The target was Immunity protein 51 from Chryseobacterium, or possibly one domain of it. Its binding site combined a strand surface of aromatic and polar side chains with acidic loops and a helical tyrosine.

Target sequence: MEYNFNELLLPDDIFEIVQEEGFWETDEYAPFFIEINFVKGDTEEGDFLFSVQFDPGSSEFEQSNIFISSRGYEQNGYGWAEFLATELQRCSPQTFESLEFDPEAETCSIATVSKDAFHIMLECLQNIFRNIRISQN

Starting minibinder, 78 residues: MEKSPEDRELIEFFEQLMEKYGVTDPEIIDKFLEIVSDPEYRRDRFGIPDGVDPSDPEFQRKAERRFLRFVRRERRRR

A model of the two together, with the target as the first chain:
């Protein structure tokens, strides 16, 4: 499976939507889900939290799960968070410093308040999953 | 509930979230409560540690995020 985040398209009024409704989400990049949440931060204005999520138990991740399992990681959100933290730190150490990993058994979630870091992180993810796919063909 | 007072506070917190966000689907509610009522399940499924303080703001912020993710995930599967 090949994942393409290079064409991430956000509505022109995304920040108005998120400020008024508290969140926005899209499944256009399934099996990945993208969310933007309005969160209280240290500022009076609040912050936008950009996140990407995926459920390792879905069939789209079967081969990728085999790959991380062969490297000693659990085939769940916790194992993926450990694996991806290592890979994202290698891909972009500066971006990694802004990332928050919020895994569950059923879902791996990675978030940041920085739009620029979010885009870089998505590029790293695309390359990571591409490399996994290449390694198993 | 026969659980500790802390378990009761934790369940009450999540029930307040259900009210706050208008979550009324009994299948979603029952599944979520089954998981968080059991210390082993909530630790394994949601990473909620033993002895967590349900009034801790940092916990509440993370728990709210995980609750909403659970609801959205269940709705996608139905």
């Amino acid at each position: 499976m090949e994942y393409n985040f290079n064409e991430l398209l956000l509505p022109d009024d995304i920040f108005e939507i998120v400020q008024e409704e508290g969140f926005w989400e899209t499944d256009e990049y399934a099996p990945f889900f993208i969310e933007i949440n309005f969160v209280k931060g240290d500022t009076e204005e609040g912050d936008f939290l950009f996140s990407v999520q995926f459920d390792p138990g879905s069939s789209e991740f079967e081969q990728s799960n085999i790959f991380i399992s062969s490297r000693g990681y659990e085939q769940n959100g916790y194992g993926w968070a450990e694996f991806l933290a290592t890979e994202l730190q290698r891909c972009s150490p500066q971006t990694f410093e802004s990332l928050e990993f919020d895994p569950e058994a059923e879902t791996c979630s990675i978030a940041t308040v920085s739009k620029d870091a979010f885009h870089i992180m998505l590029e790293c993810l695309q390359n990571i999953f591409r490399n996994i796919r290449i390694s198993q063909n | 509930m026969e659980k500790s007072p802390e378990d009761r506070e934790l369940i009450e917190f999540f029930e307040q979230l259900m009210e706050k966000y208008g979550v009324t689907d009994p299948e979603i509610i029952d599944k979520f409560l089954e998981i968080v009522s059991d210390p082993e399940y909530r630790r394994d499924r949601f990473g909620i540690p033993d002895g967590v303080d349900p009034s801790d703001p940092e916990f509440q912020r993370k728990a709210e995020r995980r609750f909403l993710r659970f609801v959205r995930r269940e709705r996608r599967r139905r």

Every structure and outcome below was computed, so statements about binding are predictions rather than measurements. All mutations were made in the binder, each trial building on the best design so far, called the parent sequence.

## Trial 1

Lysine in place of Arg65, with glutamine in place of Arg69, was predicted to be strongly deleterious. No reliable pose emerged. In binder helix 4, Arg65 had paired with target Glu100, while Arg69 had formed salt bridges with target Asp102 and Glu104 and a hydrogen bond to Ser109. Neutral glutamine cannot form salt bridges, a plausible cause, though neither mutation was isolated.

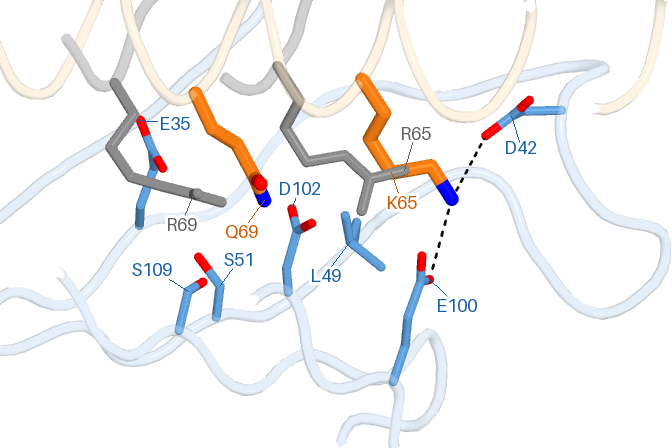
Lys65 and Gln69 near target Glu100, Asp102 and Ser109, with old side chains gray, new ones orange and target residues blue. Throughout, dashed lines are the polar contacts of just the one model drawn; the discussion ignores those that don't recur across predictions.

## Trial 2

With glutamate in place of Gln16 and leucine in place of Phe46, the modelled interface deteriorated. Position 16, in helix 1, made no lasting target contact either way. In helix 3, leucine only grazed target Glu104, where phenylalanine had rested. Neighbouring backbone hydrogen bonds to target Ala105 and Tyr78 also disappeared, perhaps outweighing new salt bridges elsewhere.

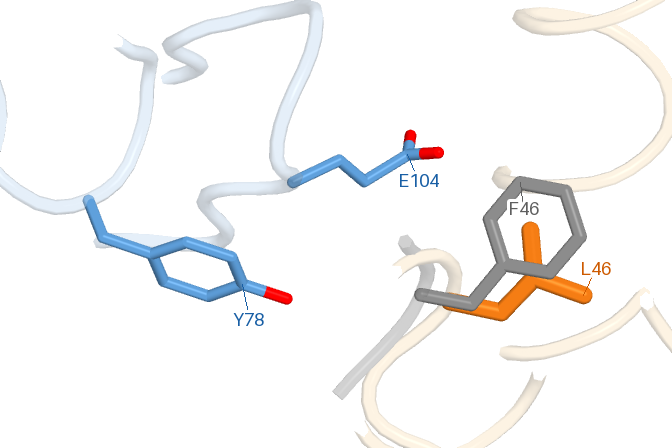
Leu46 with target Tyr78 and Glu104.

## Trial 3

Leucine in place of Phe46, now with glutamine in place of Arg77, was computed to be highly unfavorable. The binder could not be placed confidently. Arg77, near the end of helix 4, had paired with target Asp55 and Glu106, so losing its charge may have compounded any weaker packing at 46.

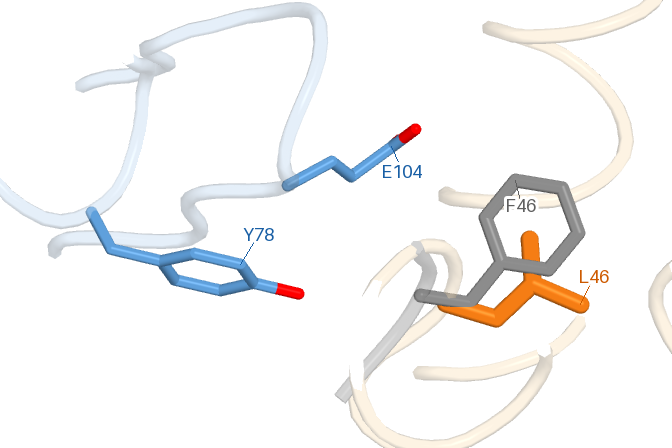
Leu46 overlaid on the parent's pose, beside target Tyr78 and Glu104.

## Trial 4

For glutamate in place of Arg45 and leucine in place of Phe46, the predicted effect was negative. Position 45 kept its backbone hydrogen bond to target Ala105, but its salt bridge with target Glu106 became a like-charge encounter. Leu46 merely brushed target Tyr78 and Glu104. Their separate contributions were unclear.

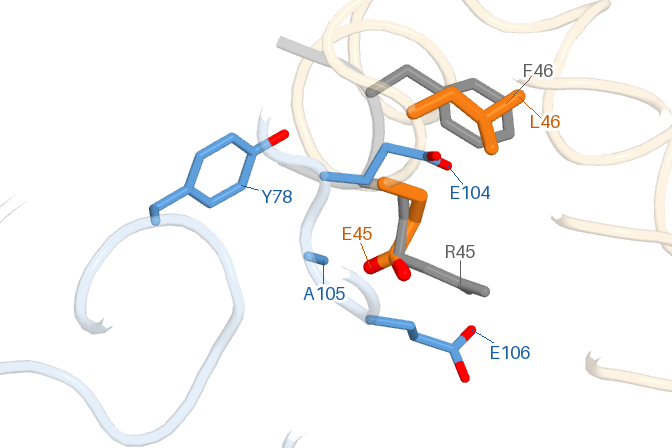
Glu45 and Leu46 near target Tyr78, Glu104, Ala105 and Glu106.

## Trial 5

Tyrosine in place of Arg73 and lysine in place of Arg76 were together predicted to be severely deleterious. No dependable complex was obtained. Both sat in helix 4, where Arg73 had engaged target Glu104, Glu106 and Thr107, and Arg76 had lain against target Phe33. Tyrosine lacks the charge for that acidic loop, and lysine lacks arginine's flat group for stacking.

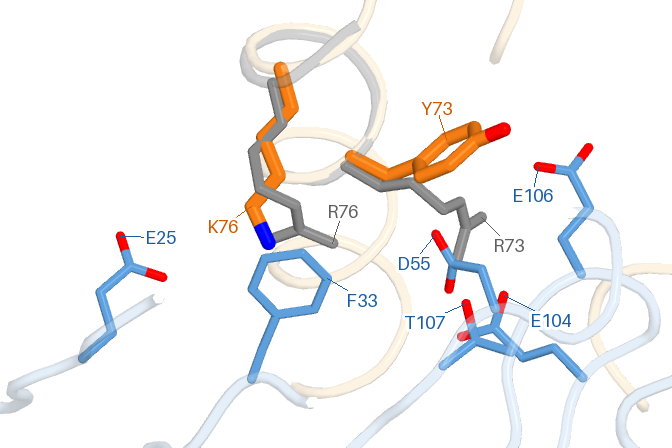
Tyr73 and Lys76 overlaid on the parent's pose, near target Phe33, Glu104, Glu106 and Thr107.

## Trial 6

Asparagine in place of Gly47 was predicted to be beneficial. This loop position kept its backbone hydrogen bond to target Tyr78, and now also packed against that residue and hydrogen-bonded to the backbone of target Pro103. A small amide apparently supplied what glycine could not, even though binder Phe46 loosened from target Glu104. Asn47 entered the parent sequence.

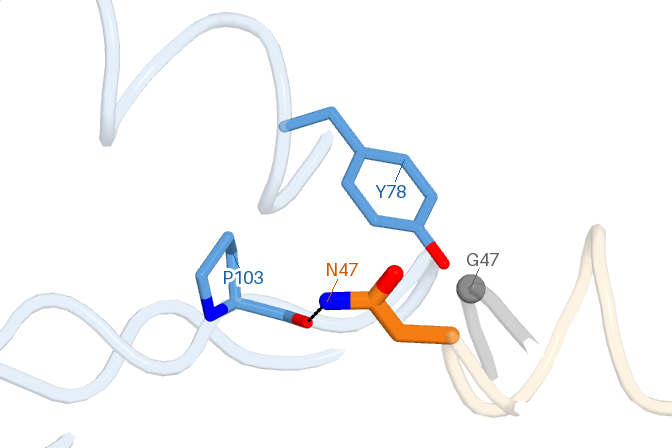
Asn47 with target Tyr78 and Pro103.

## Trial 7

The modelled interface deteriorated sharply with aspartate in place of Tyr21 and tyrosine in place of Arg72. The pose became uncertain. Tyr21, in helix 1, had leaned on target Phe23, while Arg72, in helix 4, had paired with target Glu25 and hydrogen-bonded to Gln53. Both mutations made the binder more negative, probably a poor match for this acidic site.

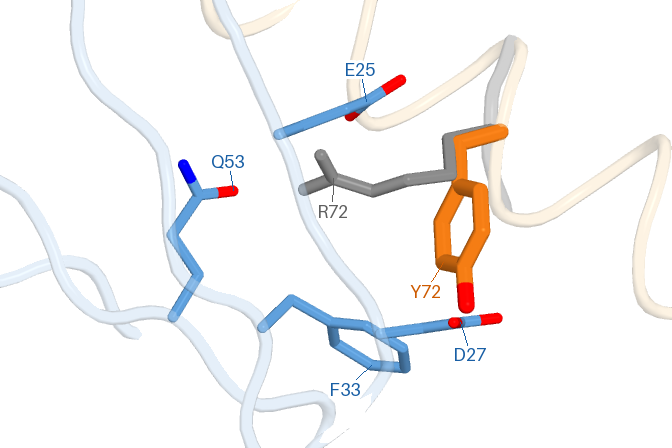
Tyr72 overlaid on the parent's pose, near target Glu25, Phe33 and Gln53.

## Trial 8

Lysine in place of Phe46, with tyrosine in place of Arg72, had a strongly negative predicted effect. Again there was no trustworthy pose. Phe46 had been only marginally in contact, which cast suspicion on the repeated loss of Arg72, without proving it responsible.

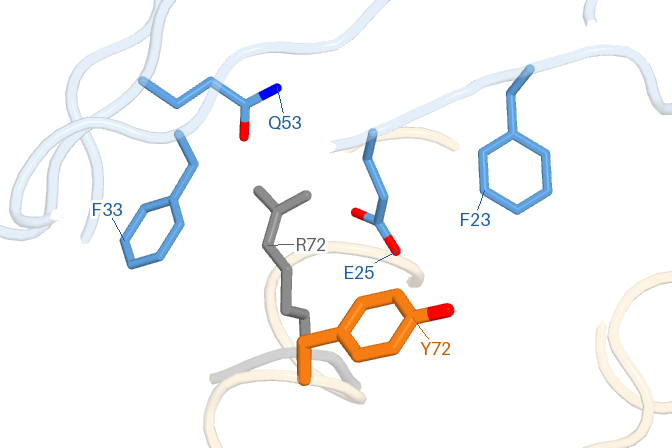
Tyr72 overlaid on the parent's pose, near target Phe23, Glu25, Phe33 and Gln53.

## Trial 9

Glutamate in place of Arg45, with lysine in place of Glu58, was computed to be favorable. Glu45 again sat near target Glu106 and kept its backbone bond to Ala105. In helix 4, Lys58 hardly reached target Asp42 but removed a like-charge approach to target Glu100. Binder Arg61 and Lys62 gained salt bridges with target Asp42 and Asp102, while binder Arg65 and Arg73 lost theirs with target Asp102 and Glu106. Relieved repulsion at 58 may explain the gain, but it was not tested alone. Both mutations were carried forward.

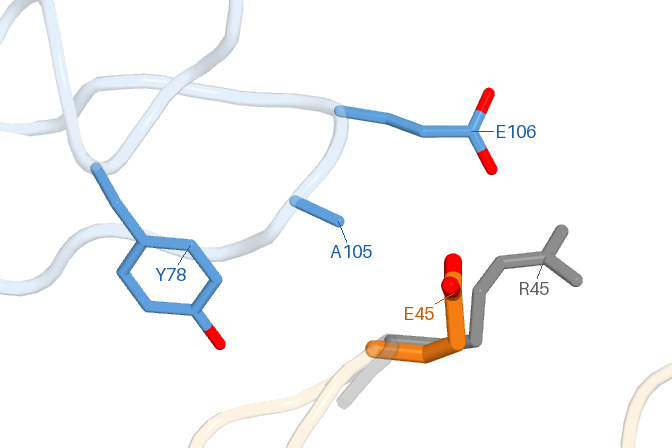
Glu45 with target Tyr78, Ala105 and Glu106.

## Trial 10

Serine in place of Arg72 and isoleucine in place of Arg73 were predicted to be markedly deleterious. The binder had no convincing placement. Neither replacement could reproduce the salt bridges to target Glu25 and Glu104, suggesting that this turn of helix 4 needed reach and positive charge.

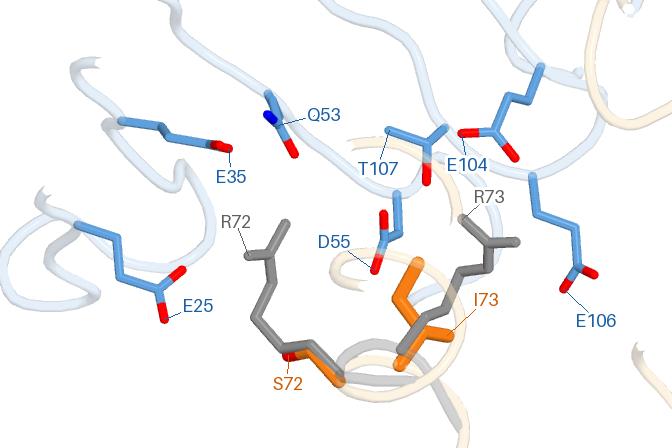
Ser72 and Ile73 overlaid on the parent's pose, near target Glu25, Glu104 and Thr107.

## Trial 11

With alanine in place of Arg61 and arginine in place of Leu68, the modelled interface improved. Position 61 gave up its salt bridge to target Asp42. Further along helix 4, where leucine had made no steady contact, Arg68 packed against target Phe23, paired with Glu35 and hydrogen-bonded to Asn37. Arginine's long, charged side chain seemed well suited to this mixed strand surface. The pair joined the parent sequence.

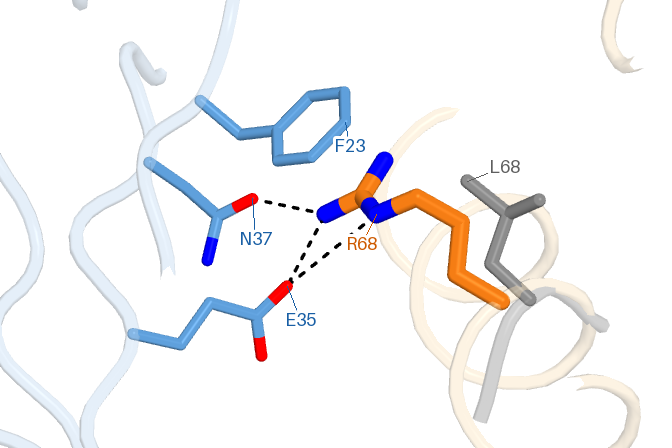
Arg68 with target Phe23, Glu35 and Asn37.

## Trial 12

Phenylalanine in place of Arg68 and leucine in place of Arg73 were computed to be very unfavorable. Phe68 made no persistent target contact. Leu73 still packed against target Asp55 and Glu106, but lost the salt bridge to Glu104 and the hydrogen bond to Thr107. Hydrophobic bulk apparently could not replace the polar interactions.

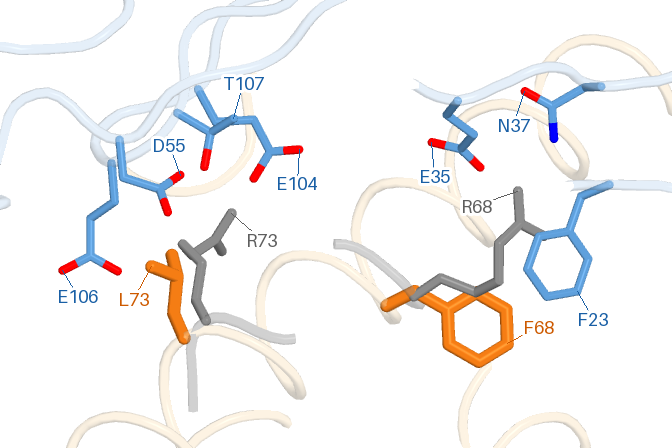
Phe68 and Leu73 near target Phe23, Glu35, Glu104 and Thr107.

## Trial 13

The predicted effect of serine in place of Arg65 and aspartate in place of Arg72 was negative. Ser65 traded packing on target Asn37 for hydrogen bonds to Glu35 and Gln53. Asp72 lost arginine's contacts with target Phe33 and Gln53, and a short, acidic side chain there seemed the likelier liability.

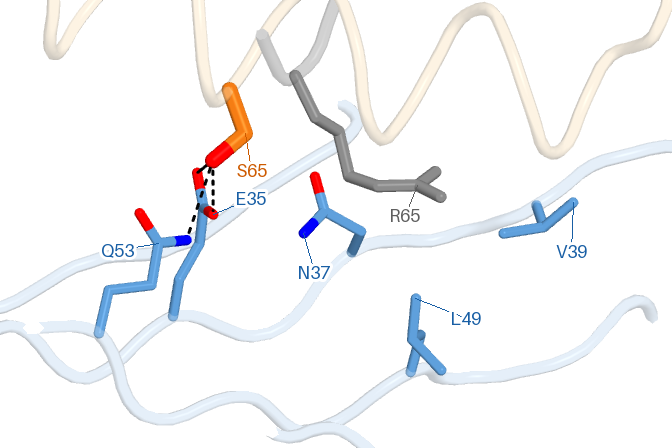
Ser65 near target Glu35, Asn37 and Gln53.

## Trial 14

Tyrosine in place of Asp44 was predicted to be neutral. This helix 3 position kept its backbone bond to target Tyr78, adding a hydrogen bond to target Asn76 and packing against Tyr78 and Ala105. Why these contacts brought no gain was unclear. The parent kept Asp44.

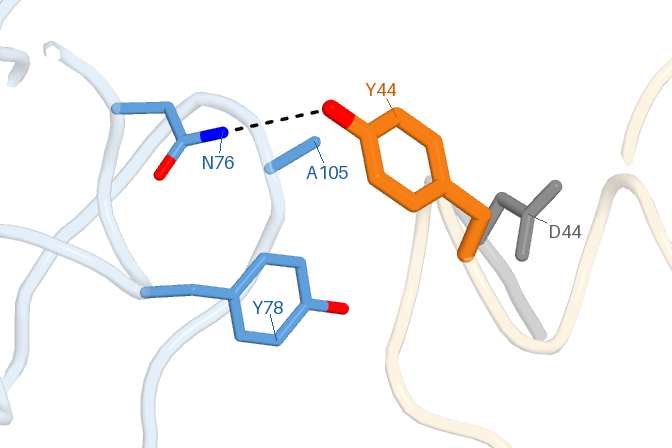
Tyr44 with target Asn76, Tyr78 and Ala105.

## Trial 15

Leucine in place of Phe46, on its own, left the modelled interface about as good as before. Both side chains only skimmed target Tyr78 and Glu104. The ring therefore seemed dispensable in this parent, though it might have mattered earlier, when it packed more closely. Phe46 stayed.

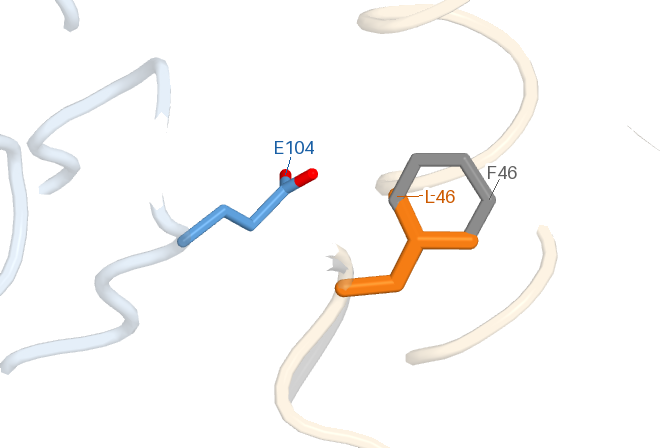
Leu46 beside target Glu104.

## Trial 16

For isoleucine in place of Arg65 and lysine in place of Arg66, the predicted effect was negligible. Ile65 still packed against target Asn37, while Lys66 kept the salt bridge to target Asp102 and added another to Glu104. Packing at 65 and positive charge at 66 apparently sufficed. Neither mutation was retained.

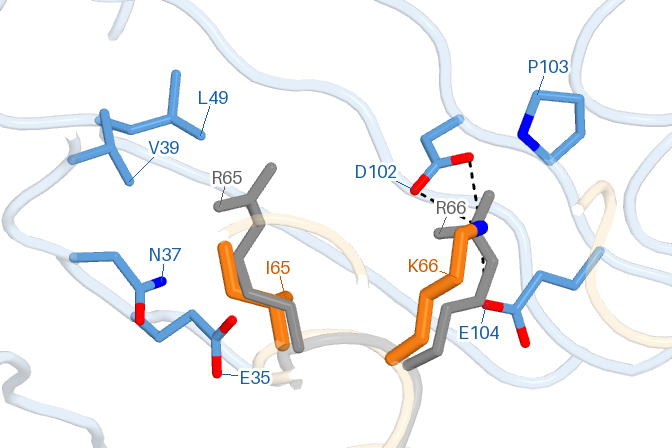
Ile65 and Lys66 near target Asn37, Asp102 and Glu104.

## Trial 17

Glutamine in place of Pro26 was computed to be neutral. Neither residue at this helix 2 position held any contact with the target, consistent with the lack of effect. The parent sequence was unchanged.

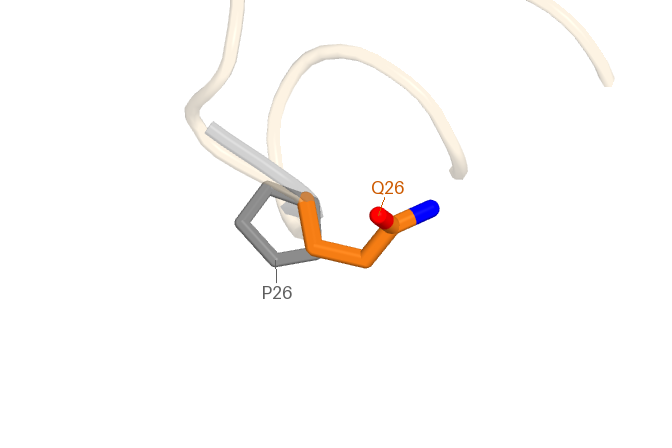
Gln26, with no target residue close enough to be drawn.

## The final design and the target's preferences

The best design came from trial 11, carrying Glu45, Asn47, Lys58, Ala61 and Arg68, and was predicted to be far more favorable than the start, with a confidently modelled interface.

Final sequence: MEKSPEDRELIEFFEQLMEKYGVTDPEIIDKFLEIVSDPEYRRDEFNIPDGVDPSDPKFQAKAERRFRRFVRRERRRR

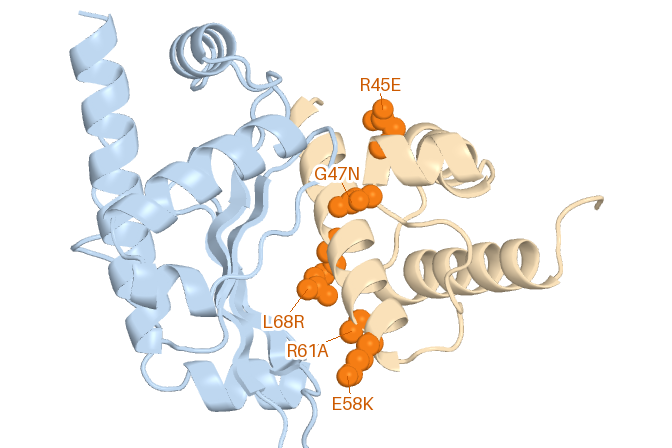
The final complex, with the target pale blue, the binder pale orange and side chains differing from the start as orange spheres.

The predictions favored an arginine-rich face on binder helix 4. Arg69 and Arg73 engaged the target's acidic loop around Asp102 to Thr107, supported by positive charges at binder positions 62, 66 and 77. Binder Arg68, Arg72 and Arg76 combined packing against target Phe23 or Phe33 with polar contacts. A second anchor came from the binder backbone at 43 to 45 and a small amide at 47, holding target Tyr78, Pro103 and Ala105.

In the final background, the models tolerated substitutions at binder positions 26, 44 and 46, and isoleucine at 65 together with lysine at 66. They disfavored every variant that removed arginine from 69, 72, 73, 76 or 77, although each carried a second mutation. The main thing to avoid, by these predictions, was trading those long, positive side chains for short, hydrophobic, aromatic or acidic ones.